# A nanobody against Gem-associated protein 2

Our target was Gem-associated protein 2, from Drosophilinae.

Target sequence: MQHEPEDQTFQLQALEICEPDSSFDPQKPPESGEEYLMHMFYERKRCPAVVTKRSSKIRNNTGNTTLEMLDNPELPPFKCLLPTPEWRDEQVKSFQAARSQVLVLRKELANNNYDQSGEPPLTSDQEKWKEFCRNQQPLLSTLLHLTQNDLELLLEMLSKWLQDPNTTVDLLHDVWLARWLYATLVCLHLPLEPHVFSTLRYIARTCIHLRNQLKEDEVQRAAPYNLLLTLTVQVFAQNDFKDYI

Starting nanobody, numbered sequentially along the chain: QVQLVESGGGLVQAGGSLRLACIASGRTFSLIDMAWFRQAPGKEREFVAAINWNGGSTYYGESVKGRFTISRDNAKNTVYLQMNRLKPEDTAVYFCAAGAGLLLGIYQRGNYVFWGQGTQVTVSS

The two are predicted to dock like this:
Amino acid sequence: MQHEPEDQTFQLQALEICEPDSSFDPQKPPESGEEYLMHMFYERKRCPAVVTKRSSKIRNNTGNTTLEMLDNPELPPFKCLLPTPEWRDEQVKSFQAARSQVLVLRKELANNNYDQSGEPPLTSDQEKWKEFCRNQQPLLSTLLHLTQNDLELLLEMLSKWLQDPNTTVDLLHDVWLARWLYATLVCLHLPLEPHVFSTLRYIARTCIHLRNQLKEDEVQRAAPYNLLLTLTVQVFAQNDFKDYI
Amino acid sequence: QVQLVESGGGLVQAGGSLRLACIASGRTFSLIDMAWFRQAPGKEREFVAAINWNGGSTYYGESVKGRFTISRDNAKNTVYLQMNRLKPEDTAVYFCAAGAGLLLGIYQRGNYVFWGQGTQVTVSS
């Protein structure tokens, strides 16, 4: 039996902090990067926030801090920033549907000798790639031209930009990075090789670190990190991160 | 081979209605998102409406919201655009398109990889 038990448990609680943006209209085409990200989350249904307030705990390690940062990210200080199971399930469902659509479209393109237009920059020119990703949406007209090797290199560049100490990274406001990360993950061919999983795990540790810097009342700003972490655990089976979602 | 064939265009007086249909060939219609775009002479293609693969979500451009309705019948591999209260500004070639609204890109023509040849809609004063 492959199904979890069907149980009609209602977990909706009054502590949901996500107030709808009064200017947000899910039927309106997005005009900014922030609007695009809000559409992505609203089209997957709103996430009920069932929060149990918990005290934060910060582990102090006066020894060799460098070694701990490589393997054991700090646990989240605020449990209210973590996604609910219902929200996680919705994001996984949407992501898997998107992957299925890309698979279908690739098959039909191969059968129909479709003229693919759109030229991304050369993969060896990281600065041109960064400018391209900042100014262009991750469209299928671009992504379907990329080989698996191209997609893997792009994921590596996106990972490095996520960690760039010269960039103030807030994925809600730097939406181009979240969009390109998500789209690249959708388009990657399965099965993934070990070096791709290593890049994914690096992204996951970075997302945990960045989410851990958020204040307790910044629930909406946690959403893009929660999305990437959810995919890493529940789609790509990196279960050693399950305690961070 | 995936082909999209539009029909139902024509000449109509302002205030009138038309219903466009787009028939898709291929076994995968029920797995893909569908959209209508339009192009007036000398202008870029403009998003009109889209519907996701399972029919659960519909999307409209601001200029047609409340007047146009998109729907799909996956059993017939057909997507429809009901256009009510037509205005002269609605005059354009209407294109059916198939793709995936990746990352909420349902509005973006670059996410549609198969296109029909278009059907002319002319709205007279």

Every structure and outcome here was a prediction, with no measured affinity behind it.

## Trial 1

We began in the binder's CDR3 loop with Gly105 to Leu and Tyr107 to Asp, which the model said strengthened the interface. The leucine reached target Gln137, where glycine had made no lasting contact, while position 107 engaged nothing consistently before or after. The binder also shifted, bringing its Gln1 to target Asn111 and its Ile32 to target Val104. Neither mutation could be credited alone, and this variant became the parent.

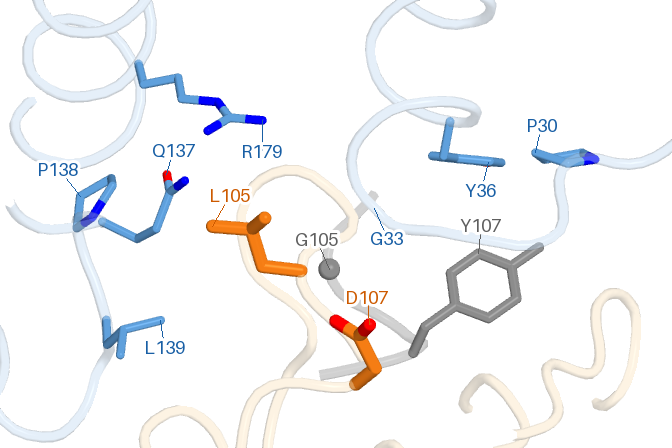
Gly105 to Leu and Tyr107 to Asp, with old side chains gray, new ones orange, and target residues, including Gln137 and Leu139, blue. These views use one predicted model apiece and draw its polar contacts as dashes; the text goes by what most predictions agree on, which may be fewer bonds.

## Trial 2

With Asp107 to His and Asn111 to Arg, the predicted complex was far looser than the parent's. Binder Asn111 had rested against target Leu139 and hydrogen-bonded to the backbone of Leu140. Arginine may have been too long for that job, but no reliable pose emerged to tell us.

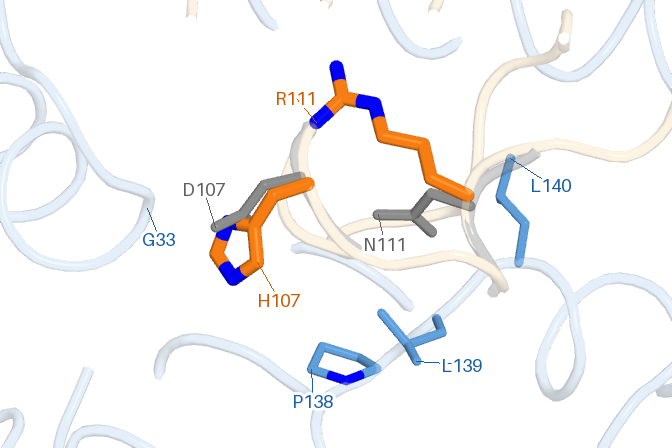
Asp107 to His and Asn111 to Arg, overlaid on the parent's pose near target Leu139 and Leu140.

## Trial 3

Modeling suggested that Leu104 to Val and Val113 to Arg greatly loosened binding. The variant could not be placed with confidence. In the parent, Leu104 had touched target Tyr36, and Val113 had nestled among target Leu105, Leu109 and Tyr114. A charge in that greasy patch was a plausible cause.

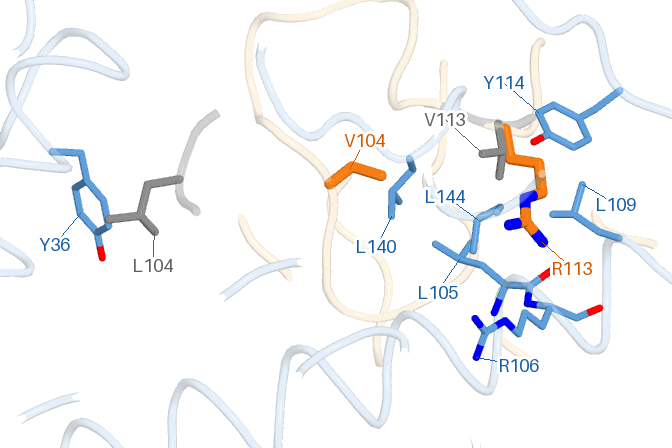
Leu104 to Val and Val113 to Arg, overlaid on the parent's pose near target Tyr36, Leu105 and Leu109.

## Trial 4

The prediction placed Leu104 to Gly above the parent. Notice that this gave up the contact with target Tyr36. The binder moved, losing some contacts elsewhere, and its Leu103 backbone gained a hydrogen bond to target Arg179. Perhaps removing the side chain let the loop settle. The glycine was carried forward.

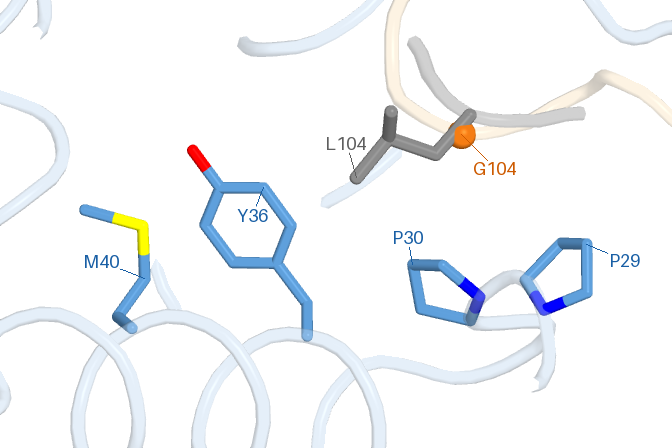
Leu104 to Gly, near target Pro30, Tyr36 and Met40.

## Trial 5

Gly99 to Asn yielded a binder expected to grip far less firmly than the parent. This CDR3 glycine had only grazed target Gln101 and Leu105, yet replacing it left no dependable pose. Possibly there was no room for a side chain, or the backbone needed glycine's flexibility.

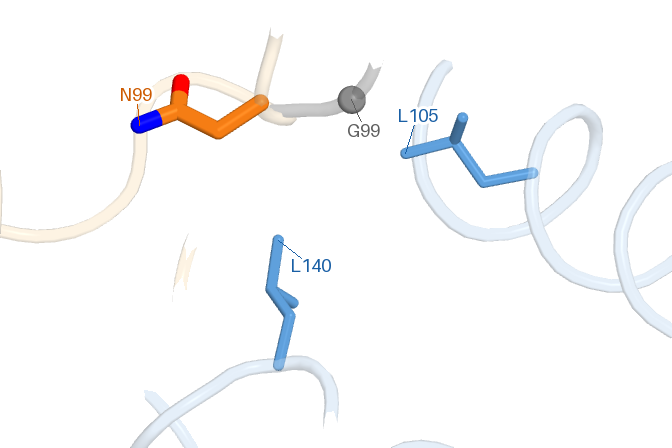
Gly99 to Asn, near target Leu105 and Leu140.

## Trial 6

As for Ile32 to Ala, in CDR1, predicted binding was about the same as the parent's. Isoleucine had leaned on target Val104 and Leu105, whereas alanine just brushed Gln101. New packing, of binder Trp53 against target Gln101 and binder Trp115 against target Tyr114, may have compensated. The parent kept its isoleucine.

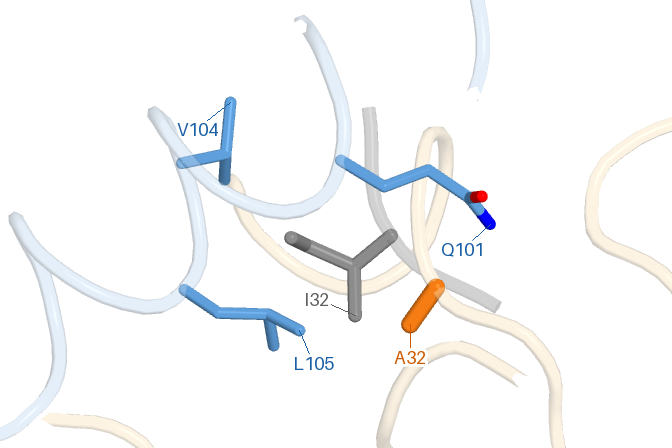
Ile32 to Ala, near target Gln101, Val104 and Leu105.

## Trial 7

Back in CDR3, Ile106 to Val and Arg109 to Gln strengthened the modeled interface. Arg109 had skimmed target Asp115, but neither new residue held a contact, so local packing did not explain the gain. In the shifted pose, binder Gln1 hydrogen-bonded to target Asn112 and binder Val113 met target Leu109, while the hydrogen bond to target Arg179 disappeared. Both mutations joined the parent.

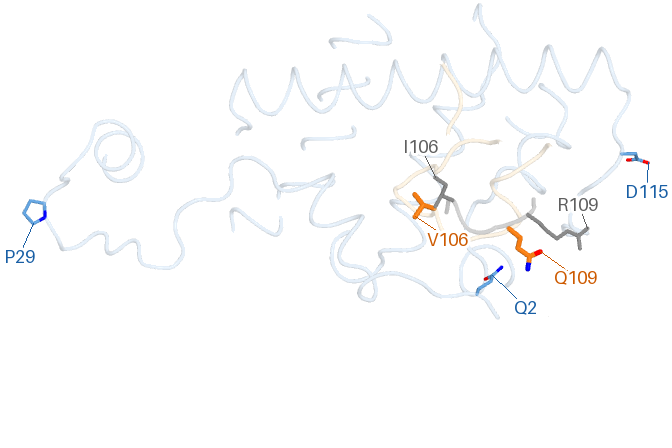
Ile106 to Val and Arg109 to Gln, with target Gln2, Pro29 and Asp115.

## Trial 8

With Gly104 to Trp, the complex was predicted to be much looser. Unlike glycine, tryptophan pressed against target Pro138, Arg179 and Tyr182, but the binder shifted and lost contacts at target Val104, Asn112 and Ala183. As with the original leucine, bulk here seemed to buy local contact at the expense of overall fit.

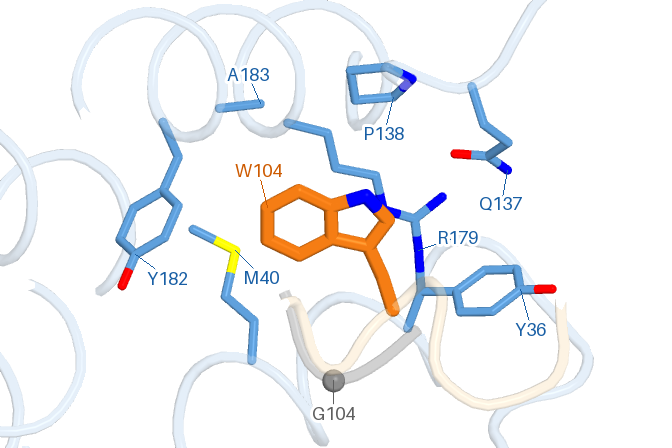
Gly104 to Trp near target Pro138, Arg179 and Tyr182, with the parent overlaid on the new pose.

## Trial 9

The modeled complex suggested that Asp107 to Phe loosened binding sharply. Neither side chain had a steady partner, so the effect was presumably indirect, perhaps because an exposed loop position suited aspartate better than an oily ring. As the pose changed, binder Leu103 left target Arg179 and binder Asn111 left target Leu139.

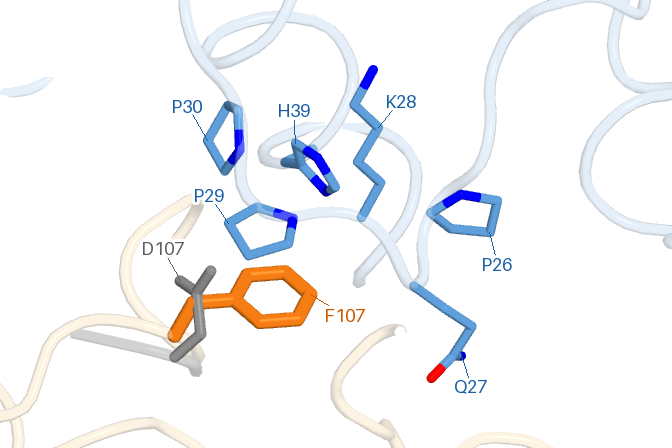
Asp107 to Phe near target Pro29, Pro30 and His39, with the parent overlaid on the new pose.

## Trial 10

Leu31 to Asp with Asn111 to Leu fell far below the parent in predicted binding. In CDR1, position 31 kept its backbone hydrogen bond to target Gln101 but stopped packing against Val104. Binder position 111 did the reverse, still touching target Leu139 but losing its hydrogen bond to Leu140, which a leucine side chain cannot make. Either loss could have mattered.

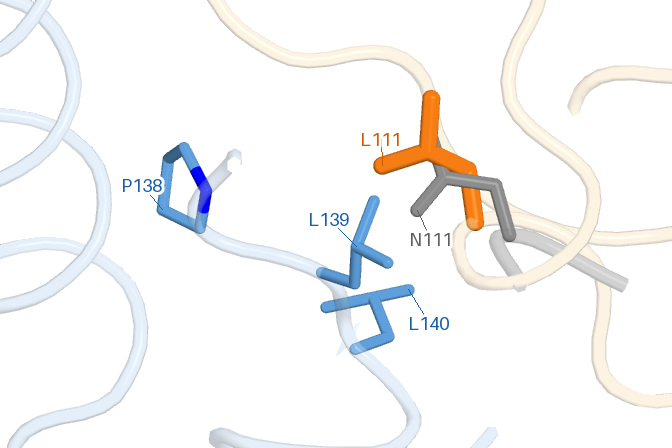
Asn111 to Leu, near target Pro138, Leu139 and Leu140.

## Trial 11

Gly99 to Met and Leu105 to Tyr gave a much weaker predicted grip, and no trustworthy pose. Tyrosine might have disturbed the leucine's contact with target Gln137, although trial 5 had shown that replacing the binder's Gly99 could be costly by itself.

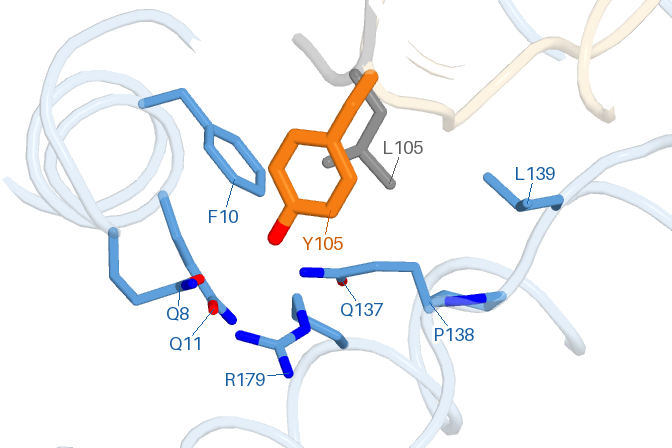
Leu105 to Tyr, overlaid on the parent's pose near target Gln137, Pro138 and Leu139.

## Trial 12

For Gly99 to Leu with Leu103 to Val, the model expected far looser binding and left the placement uncertain. The shorter valine may have fallen short of target Arg179 and Tyr182, which binder Leu103 had reached. Again, though, the loss of Gly99 clouded the comparison.

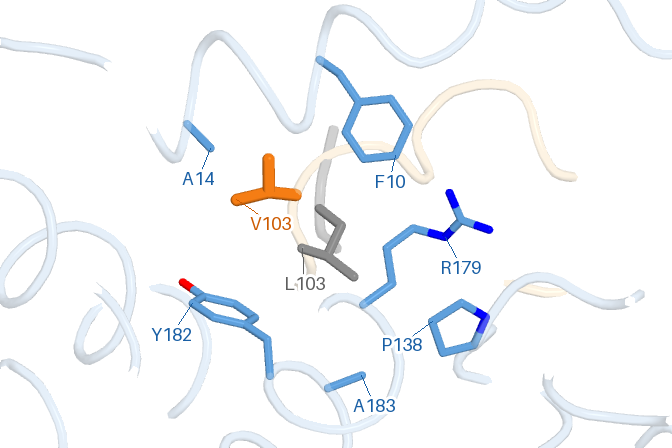
Leu103 to Val, overlaid on the parent's pose near target Arg179 and Tyr182.

## Trial 13

Asp107 to Pro and Gln109 to Glu, the model said, weakened the interface greatly. The pose moved, but neither position held a contact before or after, so contacts offered no explanation. Proline's rigidity or the relocated negative charge may have reshaped the loop.

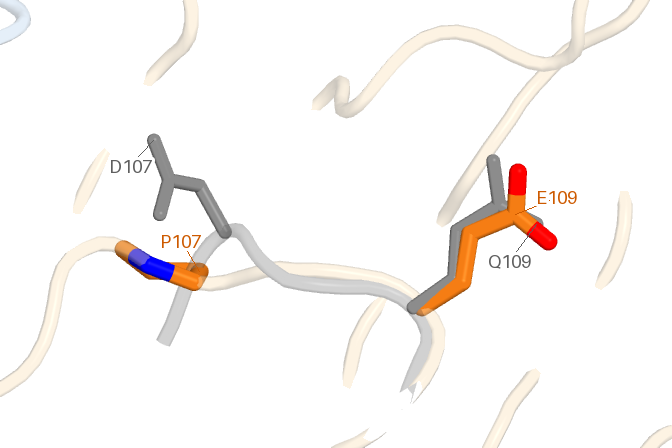
Asp107 to Pro and Gln109 to Glu, with the parent overlaid on the new pose and no target residue close enough to draw.

## Trial 14

With Leu105 to Val and Asp107 to Glu, the predicted complex was looser than the parent's. Valine kept the contact with target Gln137 and added Leu139, while glutamate, like aspartate, had no steady partner. However, binder Asn111 lost its hold on both target Leu139 and Leu140. Even conservative mutations could apparently unseat a nearby anchor.

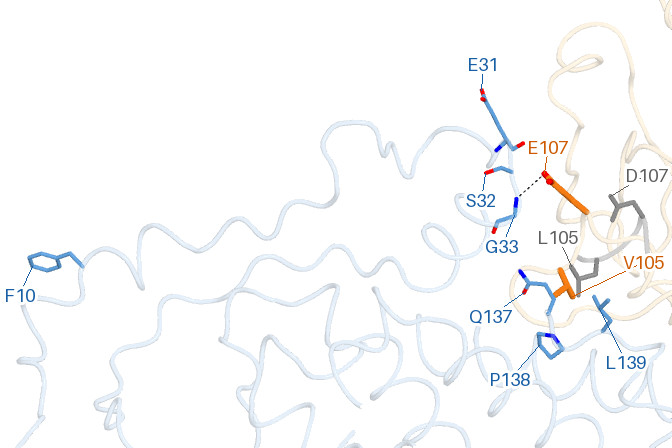
Leu105 to Val and Asp107 to Glu, near target Gln137, Pro138 and Leu139.

## Trial 15

Modeling suggested that Leu103 to Met and Gly104 to Leu loosened binding. Methionine retained target Arg179 and Tyr182 and added Tyr36, and the new leucine reached target Pro30, Tyr36 and His39. Meanwhile the binder shifted, and its Leu31 came off target Val104. Once more, extra contacts seemed to come with a poorer fit.

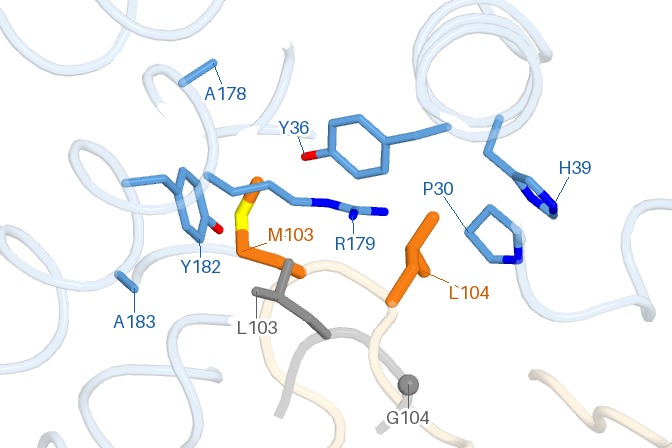
Leu103 to Met and Gly104 to Leu, near target Tyr36, Arg179 and Tyr182.

## Trial 16

The prediction placed Leu102 to Lys with Phe114 to Leu far below the parent. Binder Leu102 had lain against target Ala183 and Val186, a nonpolar surface ill suited to a charge, and lysine found no lasting contact. At binder position 114, the smaller leucine kept target Leu105 and Leu109 but lost Glu108 and Tyr114. Both mutations may have contributed.

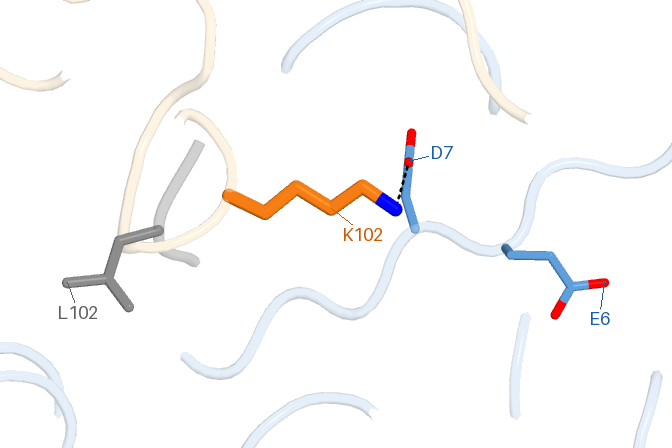
Leu102 to Lys near target Glu6 and Asp7, with the parent overlaid on the new pose.

## What the predictions favored

The best design came from trial 7 and was predicted to bind far better than the start. It carried Leu104 to Gly, Gly105 to Leu, Ile106 to Val, Tyr107 to Asp and Arg109 to Gln.

Final sequence: QVQLVESGGGLVQAGGSLRLACIASGRTFSLIDMAWFRQAPGKEREFVAAINWNGGSTYYGESVKGRFTISRDNAKNTVYLQMNRLKPEDTAVYFCAAGAGLLGLVDQQGNYVFWGQGTQVTVSS

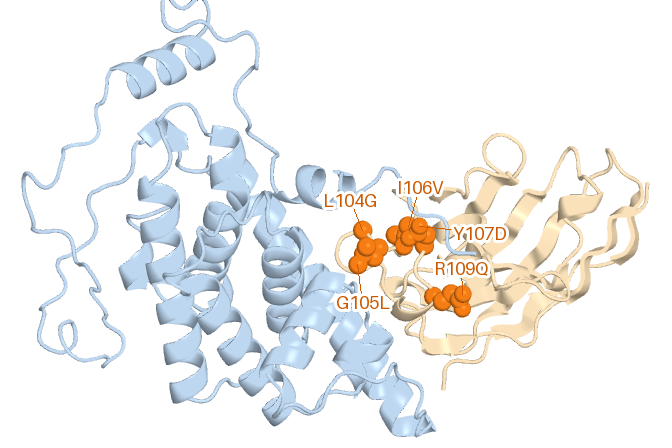
The final complex, with the target pale blue, the binder pale orange and the mutated side chains as orange spheres.

So what did this target want? The predictions favored nonpolar side chains against its helices: binder Leu102 on target Ala183 and Val186, binder Leu103 on target Arg179 and Tyr182, binder Val113 and Phe114 on target Leu105 and Leu109, and binder Leu31 on target Val104. Hydrogen bonds ran from binder Gly110 and Asn111 to the target's backbone around Leu140, and from binder Asp33 to target Gln101. None of those binder positions was mutated alone, so their individual importance remained an inference.

The single mutations spoke more directly, favoring glycine at binder positions 99 and 104 and aspartate over phenylalanine at 107, while position 32 tolerated alanine. On these predictions, the things to avoid were bulk at those glycines, charge on the nonpolar patches, loss of the binder's Asn111 hydrogen bond, and the assumption that more contacts meant a better binder.